An aspartate on a loop between two strands is the landmark of this site. It belongs to the target, an ArnR1-like winged helix-turn-helix domain-containing protein from a marine sediment metagenome, and the binder is an antibody Fv. All structures and binding effects here are a model's computed estimates, and none has been measured.

Target sequence: MRRNDLDICADILRITRDGAKKTHIVYKANLNFNMIKRYLKRLIGGELLTLADGHYTATNRGLSWLSRYEDLSYVSAMSPEAAAIVV

Starting design: VH: DVQLVESGGGLVQPGGSRKLSCAASGFTFSDYNFHWVRQAPEMGLEWVAYIHQSGGIKYYGDTVKGRFTISRDNPKNTLFLQMTSLRSEDTAMYYCARSQPLRSLSSPYGWYWGQGTSVTVSS VL: NIMLTQSPSSLAVSAGERVTMSCKSTQSLELFDDDNQALAWYQQKPGQSPKLLIYWASNRASGVPDRFTGSGSGTDFTLTINSVQPEDLAVYYCHQQADTSTFGGGTKLEIK

Co-folded model of the target and the binder:
């Protein structure tokens, strides 16, 4: 299944939790150098990511966003029966 | 007020060891990457070492690799450079530097420097 | 590693003169698009630590006089001092952060 923009942003934030160079992000997120520029610029502009010394690092705001993204993905994966019990 | 204050320099014998400190104040220390940079008398700047804010990524210049170790104590807001097997070529002013991260596309993007501490390696 | 070559290594001028100095990199310093050049200029006065003058190739840091102008892109960058003042006596370094950071060799400016 093809990733949407939010899936790619989540992948980048996951990879950059403890810092990563651009080439590492491109490799691990299965992107190319043209695609990566748009996402990195968007994430820095949204204050979810910082850049220093050639290393990209997810901010606390970025990690909070990632946590909410993962929670939504978890709820979507729950079976209807398990979800009914919780509710 | 941002401050970086290096200490621990002085005269040391060749083959000796020395640990430099950089005390930081006026900002959240754990949010920043740090560098050590040295400058021999009447010479240019030579990058020495780097440590990422996570503490898990470190790099060293080729001339010091294997002899110097960068470390950080985030609770104490302190950066360190452990130097061993010192040589006369290591004589320099040693600066710590804080990377100013790019937090928006319009923000300043550069380093804030301490005042330096002098290390002289001589018999 | 991205190498930076500065020229000239030194120059001497009279106060009021215009000076230019060059920084050339072995690889492009563009980060995201053509406008985002990961190049900075530092001024180091005698007995002092380096101070940031220019970031993103052309943006003056806070408190930096208008006479300092940074320009260039890709691999070729220039620092210009439009009317040199006596207090501009310093060594000027370019610095890249497109990858593992590196410094140029410096350009020493003396005032006659």
């Amino acid at each position: 299944m093809r990733r949407n923009d939010l899936d790619i942003c989540a992948d980048i934030l996951r990879i950059t939790r403890d810092g990563a160079k651009k080439t590492h992000i491109v490799y691990k997120a299965n992107l190319n150098f043209n695609m990566i520029k748009r996402y990195l610029k968007r994430l820095i502009g949204g204050e979810l990511l910082t850049l220093a010394d050639g290393h990209y690092t997810a901010t606390n705001r970025g990690l909070s966003w990632l946590s909410r993204y993962e929670d939504l993905s978890y709820v979507s994966a729950m079976s209807p029966e398990a979800a009914a019990i919780v509710v | 007020d941002v401050q970086l204050v290096e200490s621990g320099g002085g005269l040391v014998q060749p083959g000796g060891s020395r640990k430099l400190s950089c005390a930081a104040s006026g900002f959240t220390f754990s949010d920043y990457n740090f560098h050590w940079v040295r400058q021999a008398p009447e010479m240019g700047l030579e990058w020495v070492a780097y440590i990422h804010q996570s503490g898990g990524i470190k790099y060293y210049g080729d001339t010091v690799k294997g002899r110097f170790t960068i470390s950080r104590d985030n609770p104490k807001n302190t950066l360190f450079l452990q130097m061993t097997s010192l040589r006369s070529e290591d004589t320099a002013m040693y600066y710590c530097a804080r990377s100013q991260p790019l937090r928006s596309l319009s923000s300043p993007y550069g380093w804030y420097w301490g005042q330096g501490t002098s290390v002289t390696v001589s018999s | 590693n991205i190498m930076l070559t500065q020229s000239p290594s030194s120059l001497a001028v009279s106060a009021g003169e215009r000076v230019t100095m060059s920084c050339k990199s072995t690889q492009s310093l563009e980060l995201f698009d053509d406008d985002n050049q990961a190049l900075a200029w530092y001024q180091q006065k005698p007995g002092q630590s380096p101070k940031l003058l220019i970031y993103w190739a052309s943006n003056r840091a806070s408190g930096v006089p208008d006479r300092f102008t940074g320009s260039g892109s890709g691999t070729d960058f220039t620092l210009t001092i439009n009317s040199v003042q006596p207090e501009d006596l310093a060594v000027y370094y370019c610095h890249q952060q497109a990858d593992t950071s590196t410094f140029g060799g410096g350009t020493k400016l003396e005032i006659k």

Numbering is sequential along each chain, not by an antibody scheme. Binder residues are marked heavy or light, and unmarked residues are the target's.

At the start, that aspartate, D53, takes hydrogen bonds from heavy N33, H35, S99 and W111. Heavy CDR-H2 lies against D18, G19, K21, H55 and T57, while heavy CDR-H3 and light CDR-L1 reach L51 and the helix bearing L40, K41 and I44. Each step mutates the incumbent, the best design so far, and is compared with it.

## Step 1: heavy 57 and light 32

Heavy I57Y with light F32N: keep or toss, binding-wise?

Prediction: Toss; modelled binding worsens.

In the incumbent, heavy I57 rests on G19, and light F32 lies against L40, K41 and I44 on the target helix. The variant cannot be placed reliably, so its contacts are unknown. Asparagine is a small, polar substitute for a ring on this largely hydrophobic patch, which may explain the loss, though the tyrosine arrives with it. The starting design stays.

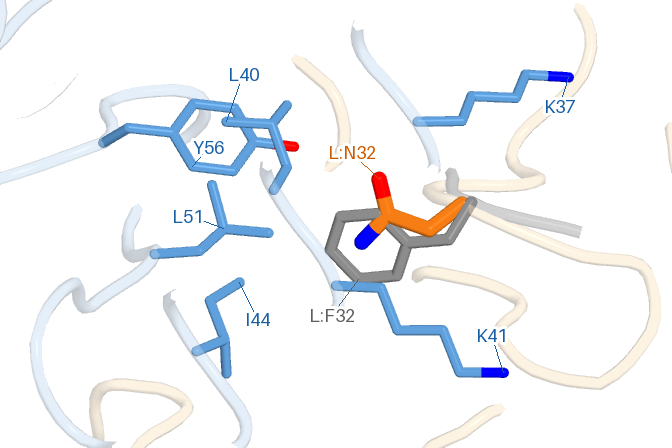
Light F32N beside target L40, K41 and I44, with the old side chain gray, the new one orange and target residues blue. Only one of the repeated predictions is pictured each time, with dashes for its possible hydrogen bonds; the text follows the consensus of the predictions, so the two can differ.

## Step 2: heavy 57 and 104

What's the binding verdict on heavy I57P/S104D?

Prediction: Unfavorable; weaker binding is expected.

Heavy I57 covers G19 and heavy S104 only grazes I44 beforehand; afterwards the model settles on no trustworthy arrangement. Proline could distort the CDR-H2 backbone, and aspartate could bring negative charge near target E47. Either is plausible, and both mutations are dropped.

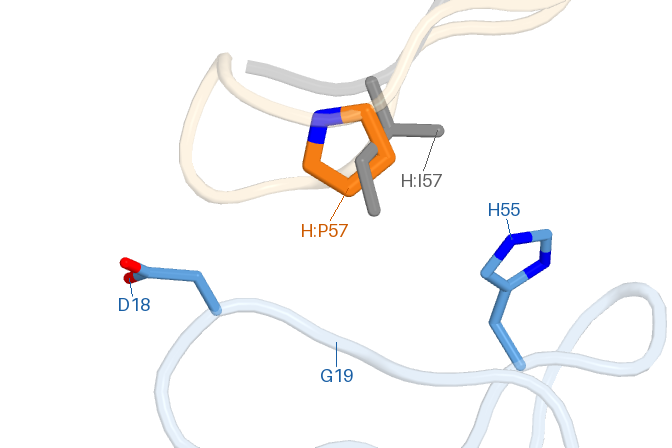
Heavy I57P with target D18, G19 and H55.

## Step 3: heavy 57 and 102

Is heavy I57Y/L102F worth synthesizing for tighter binding?

Prediction: Probably not; computed binding looks unchanged.

Heavy Y57 still lies on G19, and adds a hydrogen bond to its backbone and contact with H55. Heavy F102 keeps the leucine's packing and backbone hydrogen bond with L51 but loses I44. Nearby, heavy L105 picks up I44 and light F32 reaches K37. Gains and losses may cancel, and the incumbent remains. Since tyrosine can be accommodated at heavy 57, light F32N becomes the likelier cause of the decline in step 1.

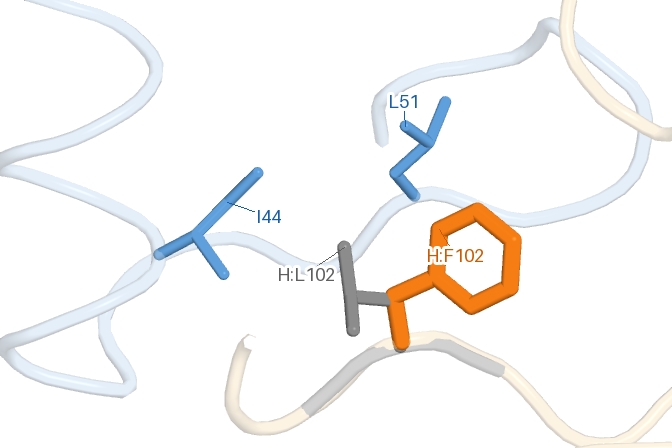
Heavy L102F with target I44 and L51.

## Step 4: heavy 109

Heavy Y109R: keep or toss?

Prediction: Either; binding is expected to be about the same.

The tyrosine, in CDR-H3, skims the target from L51 to G54, and the arginine merely brushes L51. It forms no salt bridge with D53, a reminder that opposite charges need suitable geometry to pair. The incumbent is retained.

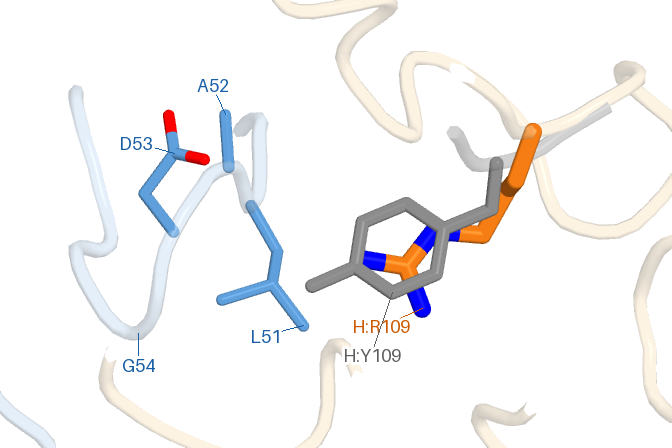
Heavy Y109R with target L51, A52, D53 and G54.

## Step 5: heavy 105 and light 30

What's the verdict on heavy L105V with light E30D?

Prediction: Indifferent; no real change in computed binding.

Heavy L105 leans on K41, whereas the shorter valine makes no lasting contact. Light 30 has no consistent hold on the target as either acid. The leucine's contact with K41 therefore seems to contribute little here. Neither mutation is carried forward.

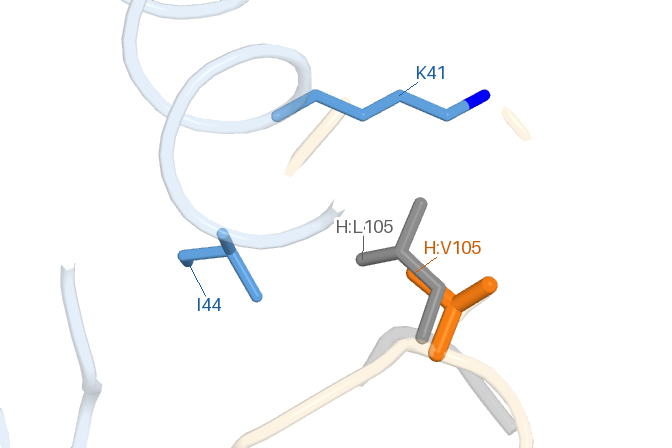
Heavy L105V with target K41 and I44.

## Step 6: light 31 and 97

Would light L31W/Q97W be worth making for tighter binding?

Prediction: No, it probably binds far worse.

In the incumbent, light L31 sits against L51, and light Q97, in CDR-L3, just reaches D53 and G54. With both tryptophans, the model finds no dependable placement. Two bulky rings may crowd the target's strand and loop, although the share of each is unknown. The pair is discarded.

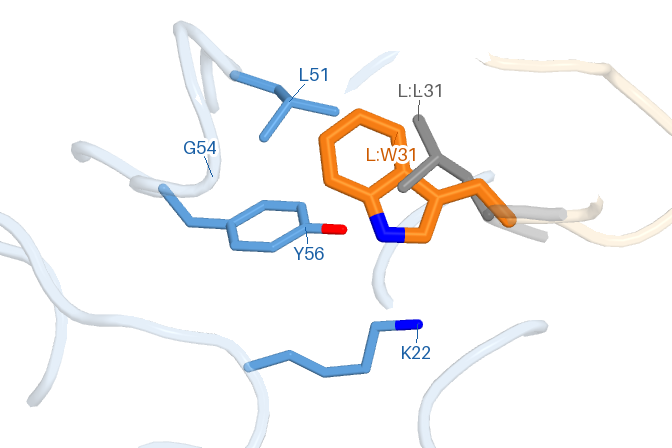
Light L31W with target L51, G54 and Y56.

## Step 7: heavy 33

Heavy N33H: keep it or toss it?

Prediction: Toss; predicted binding weakens.

The asparagine, in CDR-H1, hydrogen-bonds to D53. Histidine gives up that bond and rests on A52 instead. CDR-H2 also loosens, losing the packing of heavy H52 on T57, heavy S54 on D18 and heavy I57 on G19. As this is a lone mutation, the loss belongs to it: the larger ring apparently fits poorly beside D53 and shifts the binder. The asparagine stays.

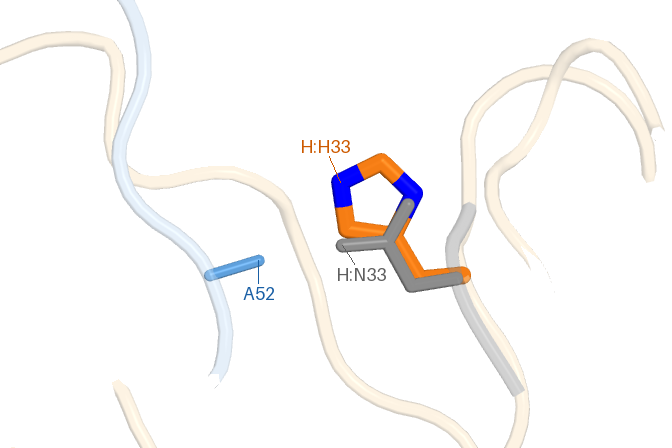
Heavy N33H with target A52, the old binder laid onto the new pose.

## Step 8: heavy 101 and 104

How does the verdict fall on heavy P101E/S104T?

Prediction: Unfavorable; modelled binding is weaker.

Both original residues make only glancing contact, heavy P101 with T50, L51 and A52, and heavy S104 with I44. The variant's position on the target is too uncertain to read. Proline may shape CDR-H3 so that heavy L102 can pair with the backbone of L51, but this step cannot separate its removal from the threonine's effect. The incumbent holds.

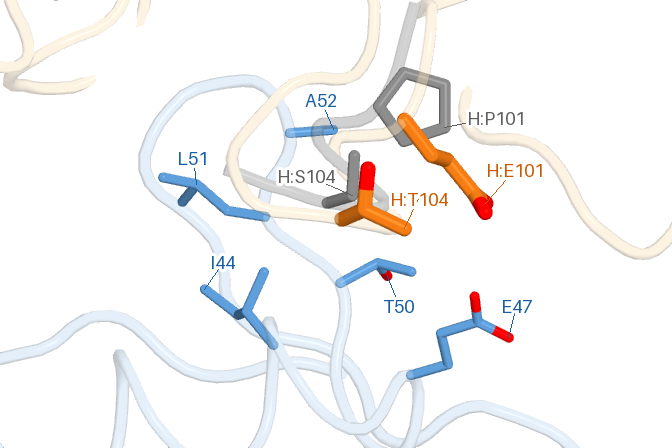
Heavy P101E/S104T with target I44, E47, T50, L51 and A52.

## Step 9: heavy 59 and 104

Is heavy Y59E/S104R worth synthesizing if the goal is tighter binding?

Prediction: Yes, likely worth it; computed binding improves.

Heavy Y59 lies against K21 and H55, and the glutamate trades that packing for a salt bridge with K21. Heavy R104 reaches much further than serine, lying along E47 and forming a salt bridge with it. Heavy L105 also gains I44.

Each new charge meets an opposite one on the target, which probably explains the gain, though neither is tested alone. This also fits the earlier variants at heavy 104, since neither aspartate nor threonine offers E47 a positive partner. The double mutant becomes the incumbent.

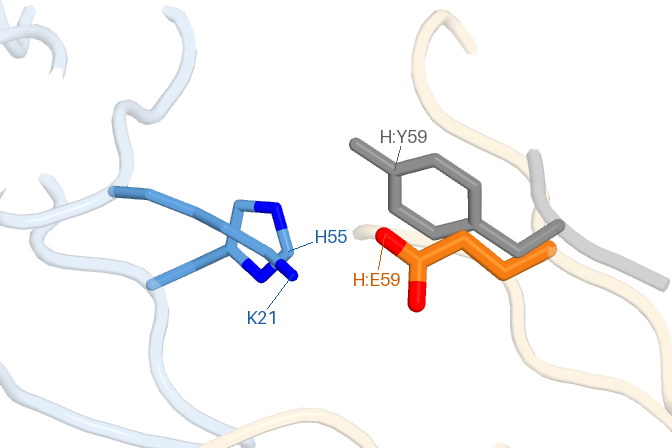
Heavy Y59E with target K21 and H55.

## Step 10: light 36 and 97

Light N36H/Q97T: keep or toss?

Prediction: Keep; binding is expected to improve.

Light 36 makes no sustained target contact before or after. Light T97 forms a backbone-to-backbone hydrogen bond with G54, which the glutamine only skirts. Elsewhere, heavy Y109 now packs on A52 and bonds to the backbone of D53, and light E30 gains a salt bridge with K37. A shorter side chain at light 97 may let the target loop settle closer, though the histidine could also help indirectly. Both mutations enter the incumbent.

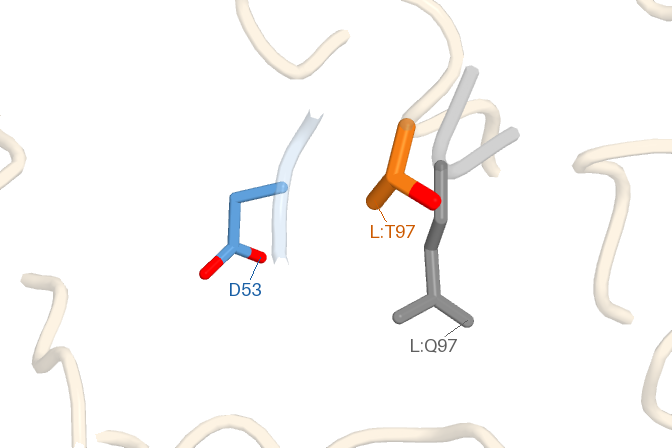
Light Q97T with target D53.

## Step 11: heavy 35 and 103

What's the binding verdict on heavy H35Y/R103Q?

Prediction: Unfavorable; predicted binding declines.

Heavy H35 both touches D53 and hydrogen-bonds to it, while tyrosine keeps only the touch. Heavy R103 packs against T50, but glutamine makes just faint contact with I44, E47 and T50. Heavy I57 also slips off H55, which it touches in the incumbent. New packing of heavy Y109 on L51 and light T97 on D53 evidently does not compensate. The lost bond to D53 is a plausible cause, but both mutations give something up, and neither is kept.

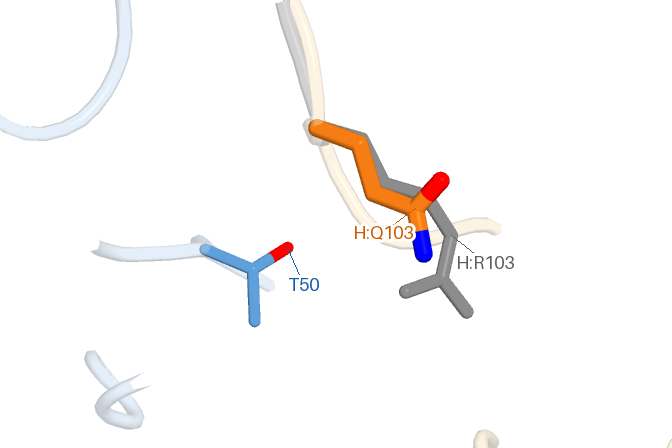
Heavy R103Q with target T50.

## Step 12: heavy 33 and light 99

Does heavy N33K with light D99H merit synthesis as a tighter binder?

Prediction: No; it is expected to bind much more weakly.

Despite its positive charge, heavy K33 does not pair with D53. It loses the asparagine's hydrogen bond and turns to A52, packing there and bonding to the backbone. Light H99 forfeits the aspartate's salt bridge with K21 and scarcely reaches D53.

CDR-H2 loses contacts with D18, H55 and T57, while heavy Y109 on L51 and light T97 on D53 are gained. The echo of step 7 suggests that larger side chains fit badly at heavy 33, and the broken salt bridge may add to the cost. The incumbent stands.

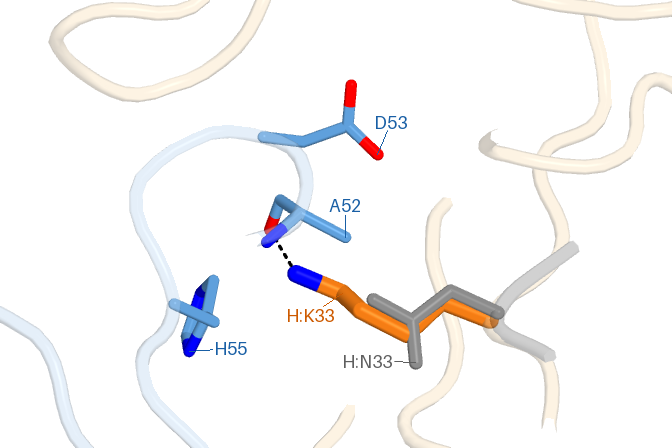
Heavy N33K with target A52, D53 and H55.

## Step 13: light 31

Light L31I: keep or toss, binding-wise?

Prediction: Keep; modelled binding improves.

In the current incumbent, the leucine only brushes K37 and L51. Isoleucine does the same and also grazes Y56. Heavy H52 gains packing on D18, while heavy I57 loses H55. These shifts hardly explain the gain; branching nearer the backbone may help seat CDR-L1 without adding bulk. The isoleucine is carried forward.

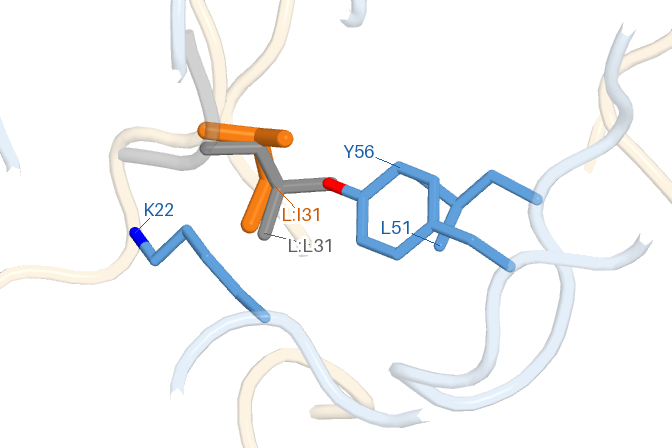
Light L31I with target L51 and Y56.

## Step 14: heavy 109 and light 97

What's the verdict on heavy Y109S with light T97S?

Prediction: Favorable; stronger binding is predicted.

Heavy Y109 packs on L51 and A52 and bonds to the backbone of D53, and serine keeps none of this. Light S97 loses the backbone bond to G54 and only skims D53 and G54. Heavy I57 regains H55.

The contacts, mostly losses, do not account for the result. Smaller residues may ease crowding around the D53 loop, which would fit the lack of benefit from heavy Y109R and the decline with light L31W/Q97W. The G54 bond from step 10 appears dispensable. Both serines join the incumbent.

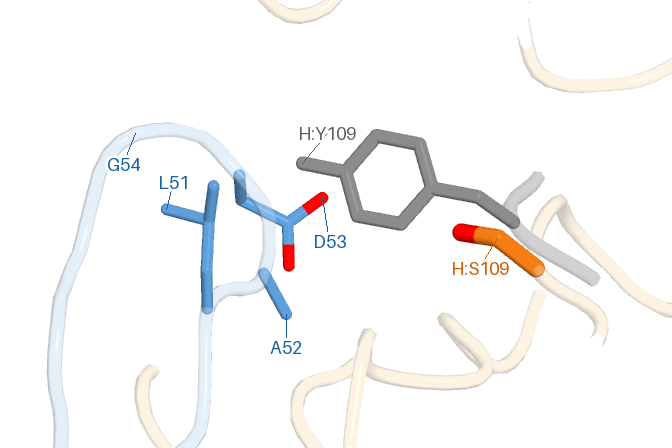
Heavy Y109S with target L51, A52, D53 and G54.

## Step 15: heavy 50

Is heavy Y50P worth synthesizing for tighter binding?

Prediction: Probably not; computed binding is essentially level.

The tyrosine packs on D53 and H55 and hydrogen-bonds to H55, while proline has no persistent target contact. Why this costs so little is unclear, though the remaining interface may be enough to hold the loop. The incumbent keeps its tyrosine.

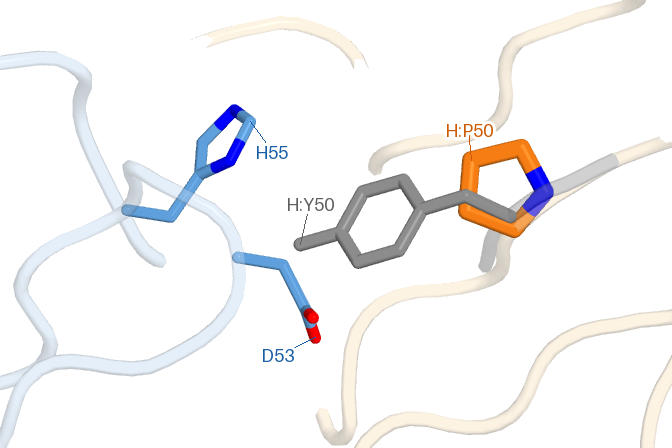
Heavy Y50P with target D53 and H55.

## What the target wants

The best design overall is the incumbent from step 14, carrying heavy Y59E/S104R/Y109S and light L31I/N36H/Q97S. It is predicted to bind far better than the start, and its interface is modelled with confidence.

Final design: VH: DVQLVESGGGLVQPGGSRKLSCAASGFTFSDYNFHWVRQAPEMGLEWVAYIHQSGGIKEYGDTVKGRFTISRDNPKNTLFLQMTSLRSEDTAMYYCARSQPLRRLSSPSGWYWGQGTSVTVSS VL: NIMLTQSPSSLAVSAGERVTMSCKSTQSLEIFDDDHQALAWYQQKPGQSPKLLIYWASNRASGVPDRFTGSGSGTDFTLTINSVQPEDLAVYYCHQSADTSTFGGGTKLEIK

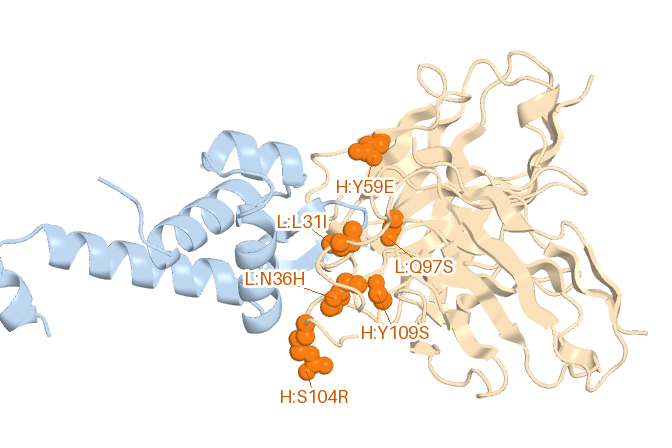
The whole final complex, with the target pale blue, the binder pale orange and side chains that differ from the start as orange spheres.

Around D53, the predictions favor compact hydrogen-bond donors: heavy N33, H35 and S99. Close by, they favor small residues at heavy 109 and light 97, even at the price of contacts. Heavy H52 and S54 hold the backbone of D18, and heavy I57 covers G19 and H55.

On the helix and neighboring strands, the modelled preference is for hydrophobic side chains. Light F32 spans L40, K41, I44, L51 and Y56, with isoleucine preferred to leucine beside it at light 31. Heavy L102 packs on I44 and L51 and pairs with the L51 backbone. Heavy L105 and Y50 also make contact, yet seem replaceable.

The target's charges are best met, in these models, by opposite ones: heavy E59 and light D99 for K21, heavy R104 for E47, and light D33 for K41.

The predictions argue most directly against enlarging heavy 33. From paired mutations, and so less certainly, they also discourage tyrosine at heavy 35, tryptophans at light 31 and 97, a small polar residue at light 32, adding proline at heavy 57 or removing it at heavy 101, and giving up the acid at light 99.